# Antibody Fv variants against a Wolbachia BRCT domain-containing protein

The target is a BRCT domain-containing protein from Wolbachia.

Target sequence: MKHRLKIEPVSANVSNSIFNGKTVVFTGKLSRDRKEMQAEAESLGGIVSSSVSNKTNFVVVGEKPGSKYKKAVELGVKILSEEKWLCLLSS

Starting Fv, numbered sequentially along each chain: VH: QVQLVQSGAEVKKPGSSVKVSCKASGYTFTSYWMSWVRQAPGQGLEWMGRIKPSSGDTNYAQKFQGRVTITADKSTSTAYMELSSLRSEDTAVYYCARMSQDKLNSYFFEYWGQGTTVTVSS VL: QSVLTQPPSASGTPGQRVTISCSGSSSNPHSIEFNWYQQLPGTAPKLLIYDDSKRPRGVPDRFSGSKSGTSASLAISGLQSEDEADYYCAADDIIRDTWVFGGGIKLTVL

All structures and binding outcomes here are computed predictions, not experimental measurements.

## Trial 1: H:S31Y/H:W33L/H:K103F

In the starting design, which is the first reference, heavy-chain H:Ser31 and H:Trp33 hydrogen-bond to the target backbone at Glu74 and Gly76 respectively (target residues carry no prefix). H:Lys103 grazes Tyr69 and Ile79. The variant scores below the reference. It cannot be placed reliably on the target, so no contacts explain the drop.

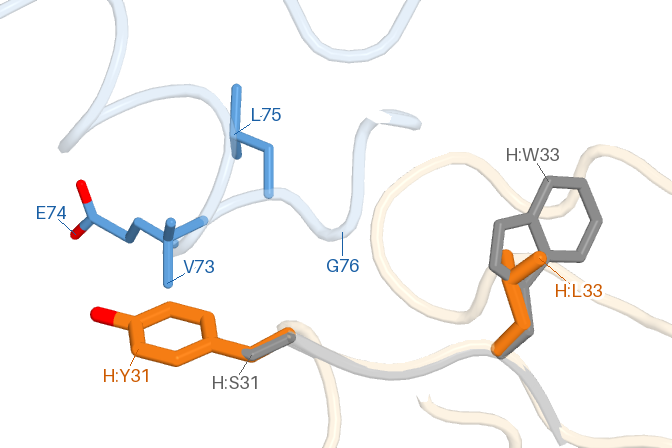
H:S31Y/H:W33L laid onto the reference pose near Val73, Glu74, Leu75 and Gly76, with old side chains gray, new ones orange and target residues blue. The close-ups each come from a single predicted structure, whose polar contacts are dashed; only those that persist from model to model count as bonds in the text.

## Trial 2: H:S55R/L:S31D/L:I95L

H:Ser55 rests against Asn54, while on the light chain L:Ser31 brushes Leu88 and L:Ile95 contacts Ile18. Computed binding goes down. L:Leu95 reaches Ile18, Phe19 and Leu88, but H:Arg55 makes little contact, and heavy-chain hydrogen bonds to Asn54 and Glu74 disappear. Those losses may outweigh the added hydrophobic packing.

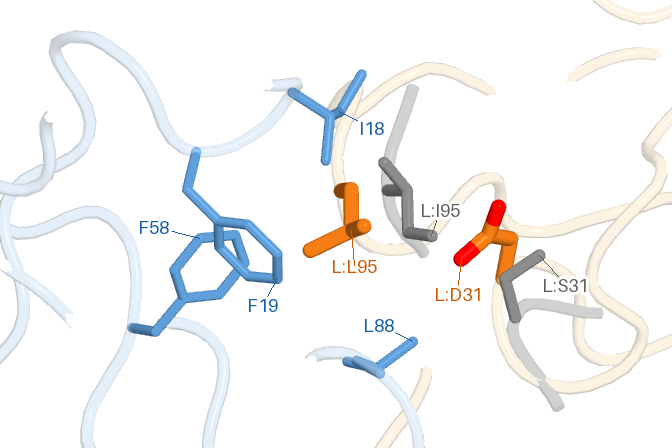
L:I95L/L:S31D with Ile18, Phe19, Phe58 and Leu88.

## Trial 3: L:S31R/L:D97Y

L:Ser31 lies at the edge of Leu88, and L:Asp97 forms a salt bridge with Lys22. Predicted affinity is far lower, and no dependable pose emerges. Removing an acid and adding a base plausibly suits this lysine-bearing surface poorly, though the two effects cannot be separated.

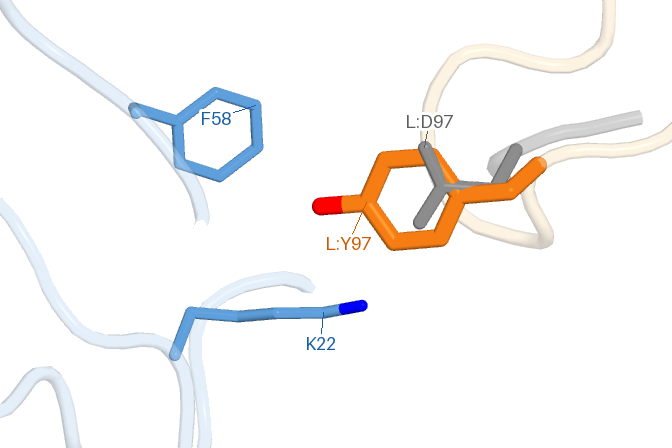
L:D97Y laid onto the reference pose beside Lys22 and Phe58.

## Trial 4: L:H30S

L:His30 sits against Cys87 and hydrogen-bonds through its backbone to Lys84. The serine variant scores above the reference and replaces it. L:Ser30 keeps both interactions, so the contacts do not explain the gain; a smaller side chain may simply fit this loop more easily.

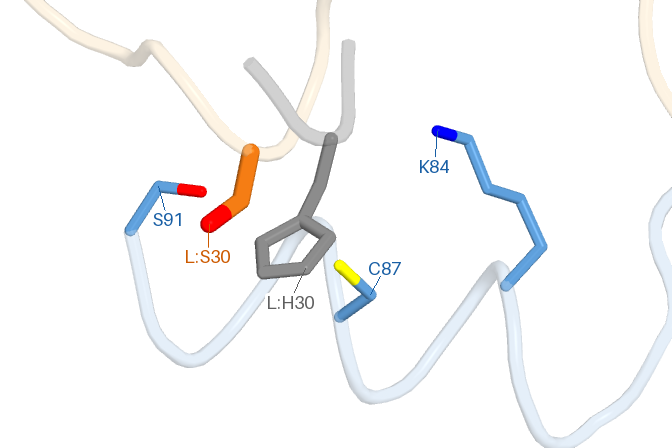
L:H30S with Lys84, Cys87 and Ser91.

## Trial 5: H:Y107E

H:Tyr107, in CDR-H3, lies against Lys78. With glutamate, computed binding goes down sharply. H:Glu107 forms a salt bridge with Lys78, but the pose shifts and H:Ser54 loses its hold on Asn54 and Leu75. The aromatic ring probably helps seat the Fv in a way that a charge pair cannot.

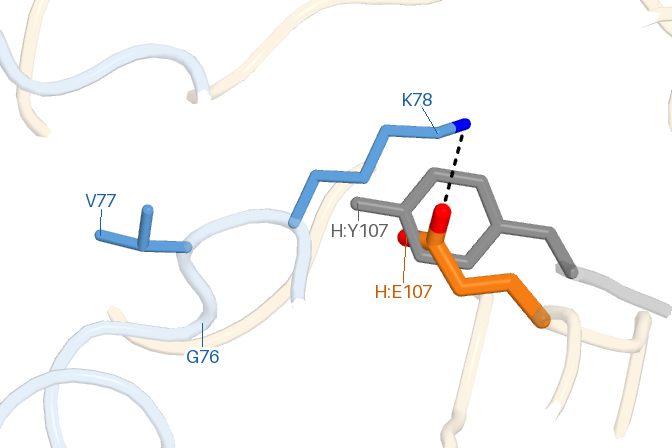
H:Y107E with Gly76, Val77 and Lys78.

## Trial 6: H:W33H/H:S55N/L:I94H

H:Trp33 hydrogen-bonds to the Gly76 backbone, H:Ser55 contacts Asn54 and Lys55, and L:Ile94 leans on Phe58 and Lys78. The variant is a poorer predicted binder. H:His33 keeps the Gly76 bond, H:Asn55 bonds to the Asn54 backbone, and L:His94 bonds to Lys78 and touches Leu88. However, the Phe58 packing goes, H:Lys52 loses its bond to Asn54, and H:Ser54 leaves Leu75, which together may cost more than the new bonds return.

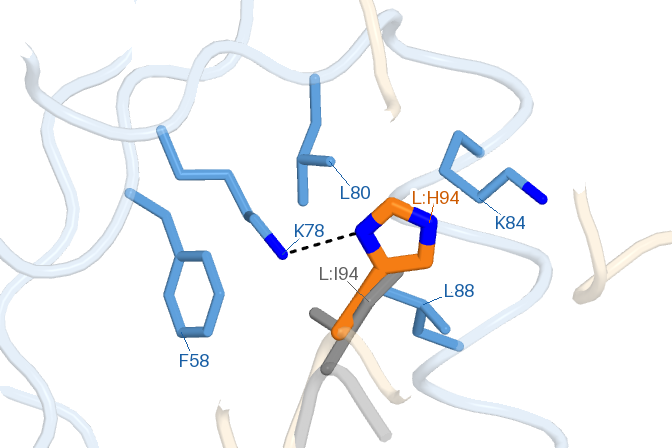
L:I94H among Phe58, Lys78, Leu80, Lys84 and Leu88.

## Trial 7: H:N105W

H:Asn105 hydrogen-bonds to Ser81 and, through its backbone, to Lys78. The substitution scores far below the reference and leaves the binding mode uncertain. An indole is probably too bulky where CDR-H3 runs close along this target strand.

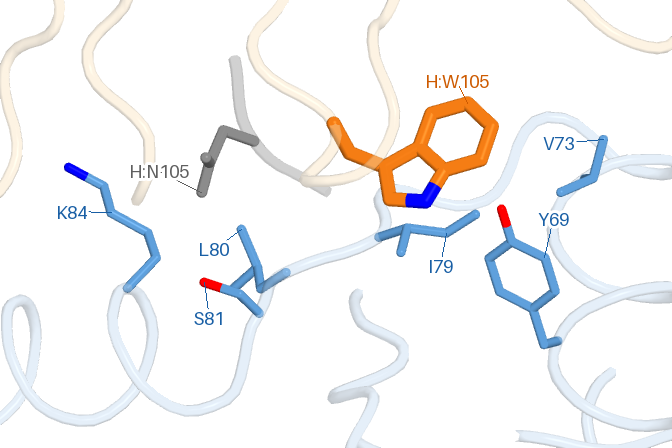
H:N105W laid onto the reference pose near Tyr69, Ile79, Ser81 and Lys84.

## Trial 8: L:S31Y/L:I94D

L:Ser31 skims Lys84 and Leu88, and L:Ile94 contacts Phe58 and Lys78. Predicted affinity is much lower, with no reliable placement of the Fv. Burying a carboxylate beside Phe58 would likely be costly, although the large tyrosine may also contribute.

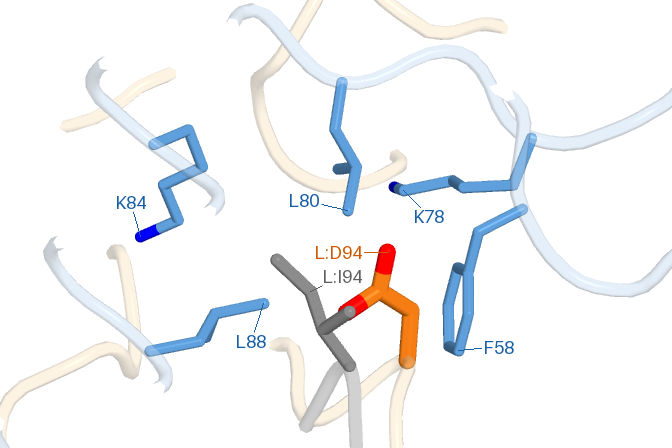
L:I94D laid onto the reference pose among Phe58, Lys78, Leu80, Lys84 and Leu88.

## Trial 9: L:S30P

L:Ser30 touches Cys87, and its backbone hydrogen-bonds to Lys84. Computed binding goes down with proline. L:Pro30 rests on Ser91, L:Asn28 loses its packing there, and the Lys84 bond passes to L:Ser31. Proline is rigid and lacks a backbone NH, so it may force a less favorable shape on CDR-L1.

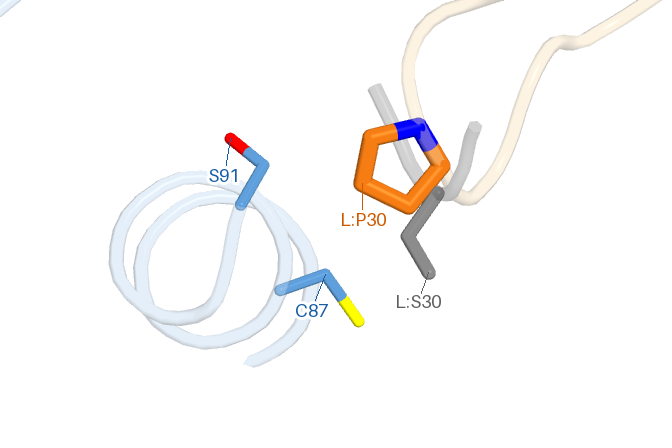
L:S30P with Cys87 and Ser91.

## Trial 10: H:K103I/L:S27V/L:E33Y

H:Lys103 only grazes Tyr69 and Ile79, L:Ser27 has no lasting target contact, and L:Glu33 lies against Lys84 in a salt bridge. This is a far poorer predicted binder, and its pose is unresolved. Loss of the salt bridge is a plausible cause, but L:E33Y is not tested alone.

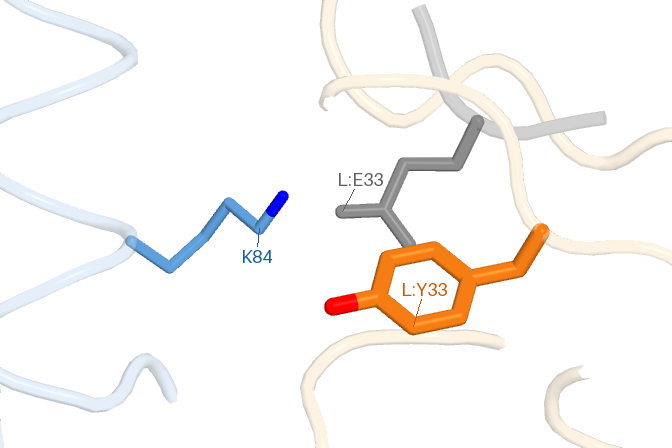
L:E33Y beside Lys84.

## Trial 11: H:K52R/H:L104M/L:I95Q

H:Lys52 hydrogen-bonds to the backbone of Asn54 and Thr56, H:Leu104 contacts Ser81, and L:Ile95 sits on Ile18, Phe19 and Leu88. Predicted affinity is higher, and the variant becomes the reference.

H:Arg52 keeps the lysine's bonds, adds the Leu75 backbone and rests on Gly76. H:Met104 touches Ile79 as well as Ser81, and L:Gln95 hydrogen-bonds to Ser91. A guanidinium group can donate to several carbonyls at once, which may help offset a lost salt bridge between H:Asp57 and Lys55, but the credit belongs to the set.

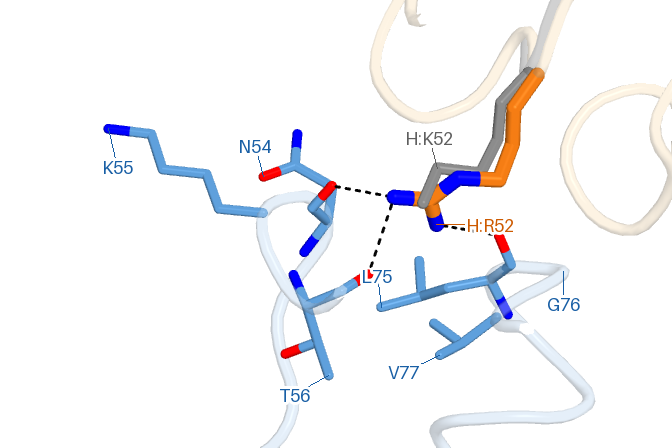
H:K52R with Asn54, Lys55, Thr56, Leu75, Gly76 and Val77.

## Trial 12: H:S55N/H:M99E

H:Ser55 rests against Asn54, while H:Met99 makes no consistent target contact. Computed binding goes up, and both substitutions join the reference.

H:Asn55 adds a hydrogen bond to the Asn54 backbone, H:Glu99 forms a salt bridge with Lys78, and H:Tyr107 gains a bond to the Ile79 backbone. Unlike in trial 5, Lys78 receives an acid while keeping its aromatic neighbor, which may explain the benefit. H:S55N also appears in the poorer trial 6 variant, and neither substitution is isolated.

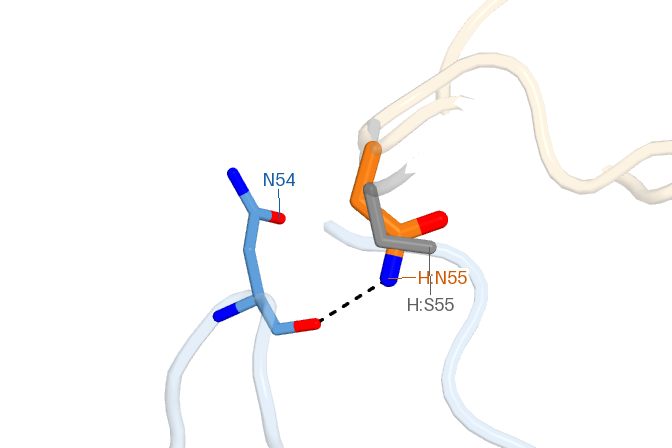
H:S55N beside Asn54.

## Trial 13: H:Y107D/L:I94R

H:Tyr107 lies on Lys78 and bonds to the Ile79 backbone, and L:Ile94 contacts Phe58 and Leu88. The pair scores below the reference. H:Asp107 forms a salt bridge with Lys78, and L:Arg94 stretches along Leu80, Lys84 and Leu88. Meanwhile, the salt bridges from L:Asp92 to Lys78 and from L:Asp97 to Lys22 break. The new charges seem to rearrange ion pairs while sacrificing useful packing.

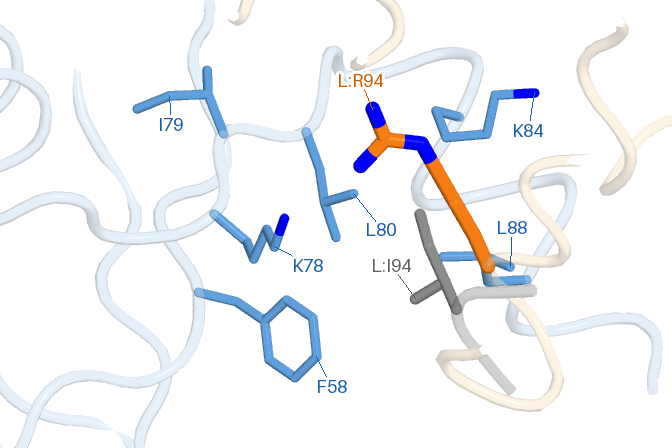
L:I94R among Phe58, Lys78, Leu80, Lys84 and Leu88.

## Trial 14: L:S30G/L:S31I

In the current reference, L:Ser30 just brushes Cys87, and the L:Ser31 backbone hydrogen-bonds to Lys84. Predicted affinity is lower. L:Gly30 grazes Ile18 and Leu88, and L:Ile31 finds no stable partner. H:Met104 gains Pro65 and Tyr69, but H:Ser54 and H:Gln101 lose their bonds to Asn54 and Ile79 respectively. Such distant changes suggest that CDR-L1 influences how the whole Fv sits.

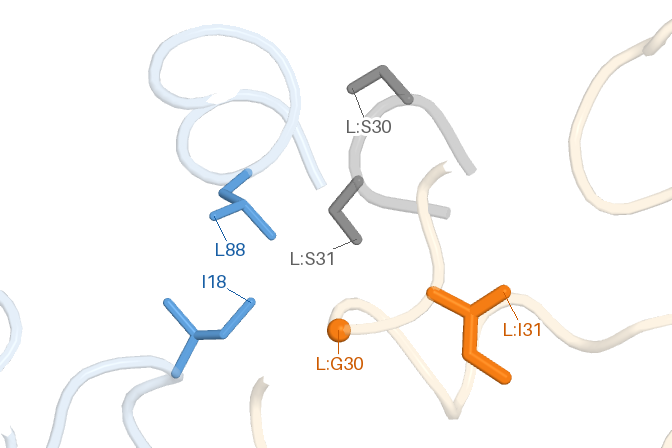
L:S30G/L:S31I near Ile18 and Leu88, with the old binder laid onto the new pose.

## Trial 15: H:W33N

H:Trp33 hydrogen-bonds to the Gly76 backbone. With asparagine, computed binding is essentially unchanged, and the reference keeps tryptophan. H:Asn33 hardly reaches Gly76, and the salt bridges from H:Glu99 to Lys78 and from L:Asp97 to Lys22 are lost. The contacts do not explain why this is tolerated.

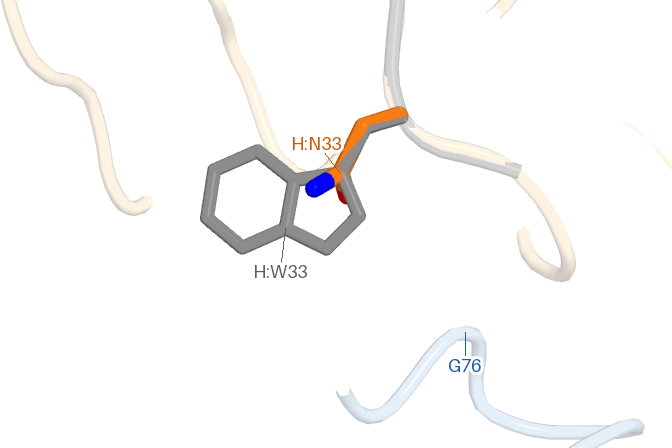
H:W33N beside Gly76.

## Trial 16: H:W33P/L:Q95I

H:Trp33 bonds to the Gly76 backbone, while L:Gln95 contacts Ile18 and Leu88 and hydrogen-bonds to Ser91. The result is a much poorer predicted binder. H:Pro33 scarcely meets Gly76, L:Ile95 retains only Leu88, and H:Arg52 trades its Thr56 and Leu75 bonds for Gly76, ending up near the like-charged Lys78. Since asparagine also loses the Gly76 bond without penalty, distortion by proline or loss of the glutamine contacts is a likelier cause.

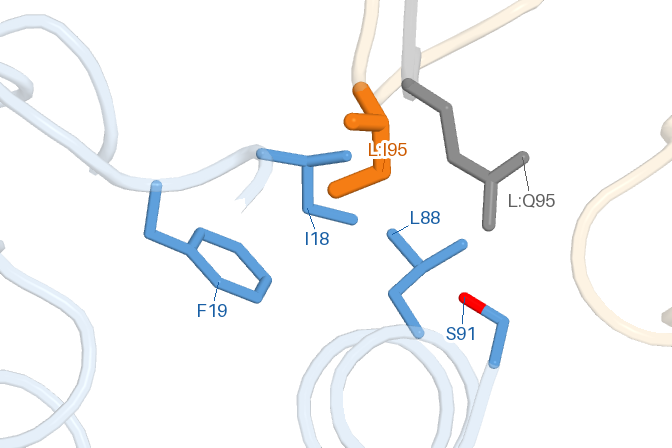
L:Q95I with Ile18, Phe19, Leu88 and Ser91.

## Final design: H:K52R/H:S55N/H:M99E/H:L104M/L:H30S/L:I95Q

The best design is the trial 12 variant, which also carries the substitutions from trials 4 and 11. Its predicted affinity is far higher than that of the start, and its interface is modelled with confidence.

Final sequence: VH: QVQLVQSGAEVKKPGSSVKVSCKASGYTFTSYWMSWVRQAPGQGLEWMGRIRPSNGDTNYAQKFQGRVTITADKSTSTAYMELSSLRSEDTAVYYCARESQDKMNSYFFEYWGQGTTVTVSS VL: QSVLTQPPSASGTPGQRVTISCSGSSSNPSSIEFNWYQQLPGTAPKLLIYDDSKRPRGVPDRFSGSKSGTSASLAISGLQSEDEADYYCAADDIQRDTWVFGGGIKLTVL

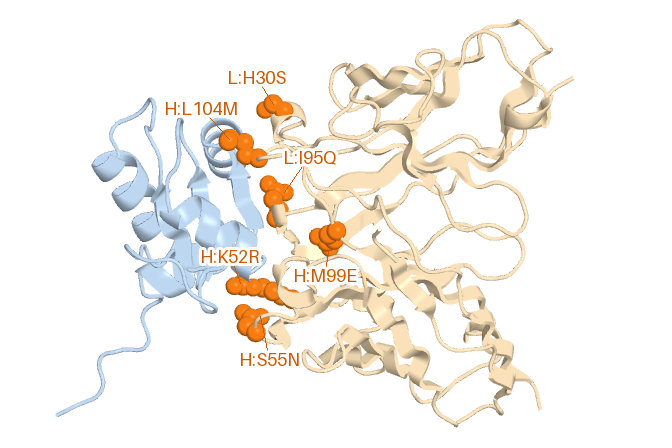
The final complex, with the target pale blue, the binder pale orange and side chains that differ from the start as orange spheres.

## What the predictions favor

The predictions favor acids facing the target's lysines: H:Glu99 and L:Asp92 at Lys78, L:Glu33 at Lys84, and L:Asp97 at Lys22, although trial 15 suggests that not every bridge is essential. These work best alongside packing, with aromatic H:Tyr107 on Lys78 and hydrophobic L:Ile94 on Phe58 and Leu88.

The target backbone at Asn54, Thr56, Leu75 and Ile79 suits hydrogen-bond donors such as H:Arg52, H:Ser54, H:Asn55 and H:Gln101. The best design also places flexible H:Met104 against Val61 and Ser81, and polar L:Gln95 within reach of Ser91. Small serines are preferred at L:30 and L:31, while H:33 accepts tryptophan or asparagine.

Single substitutions argue against glutamate at H:107, tryptophan at H:105 and proline at L:30. Combined substitutions argue, less directly, against charge at L:94, larger residues at L:31, proline at H:33, and tyrosine in place of the acids at L:33 and L:97.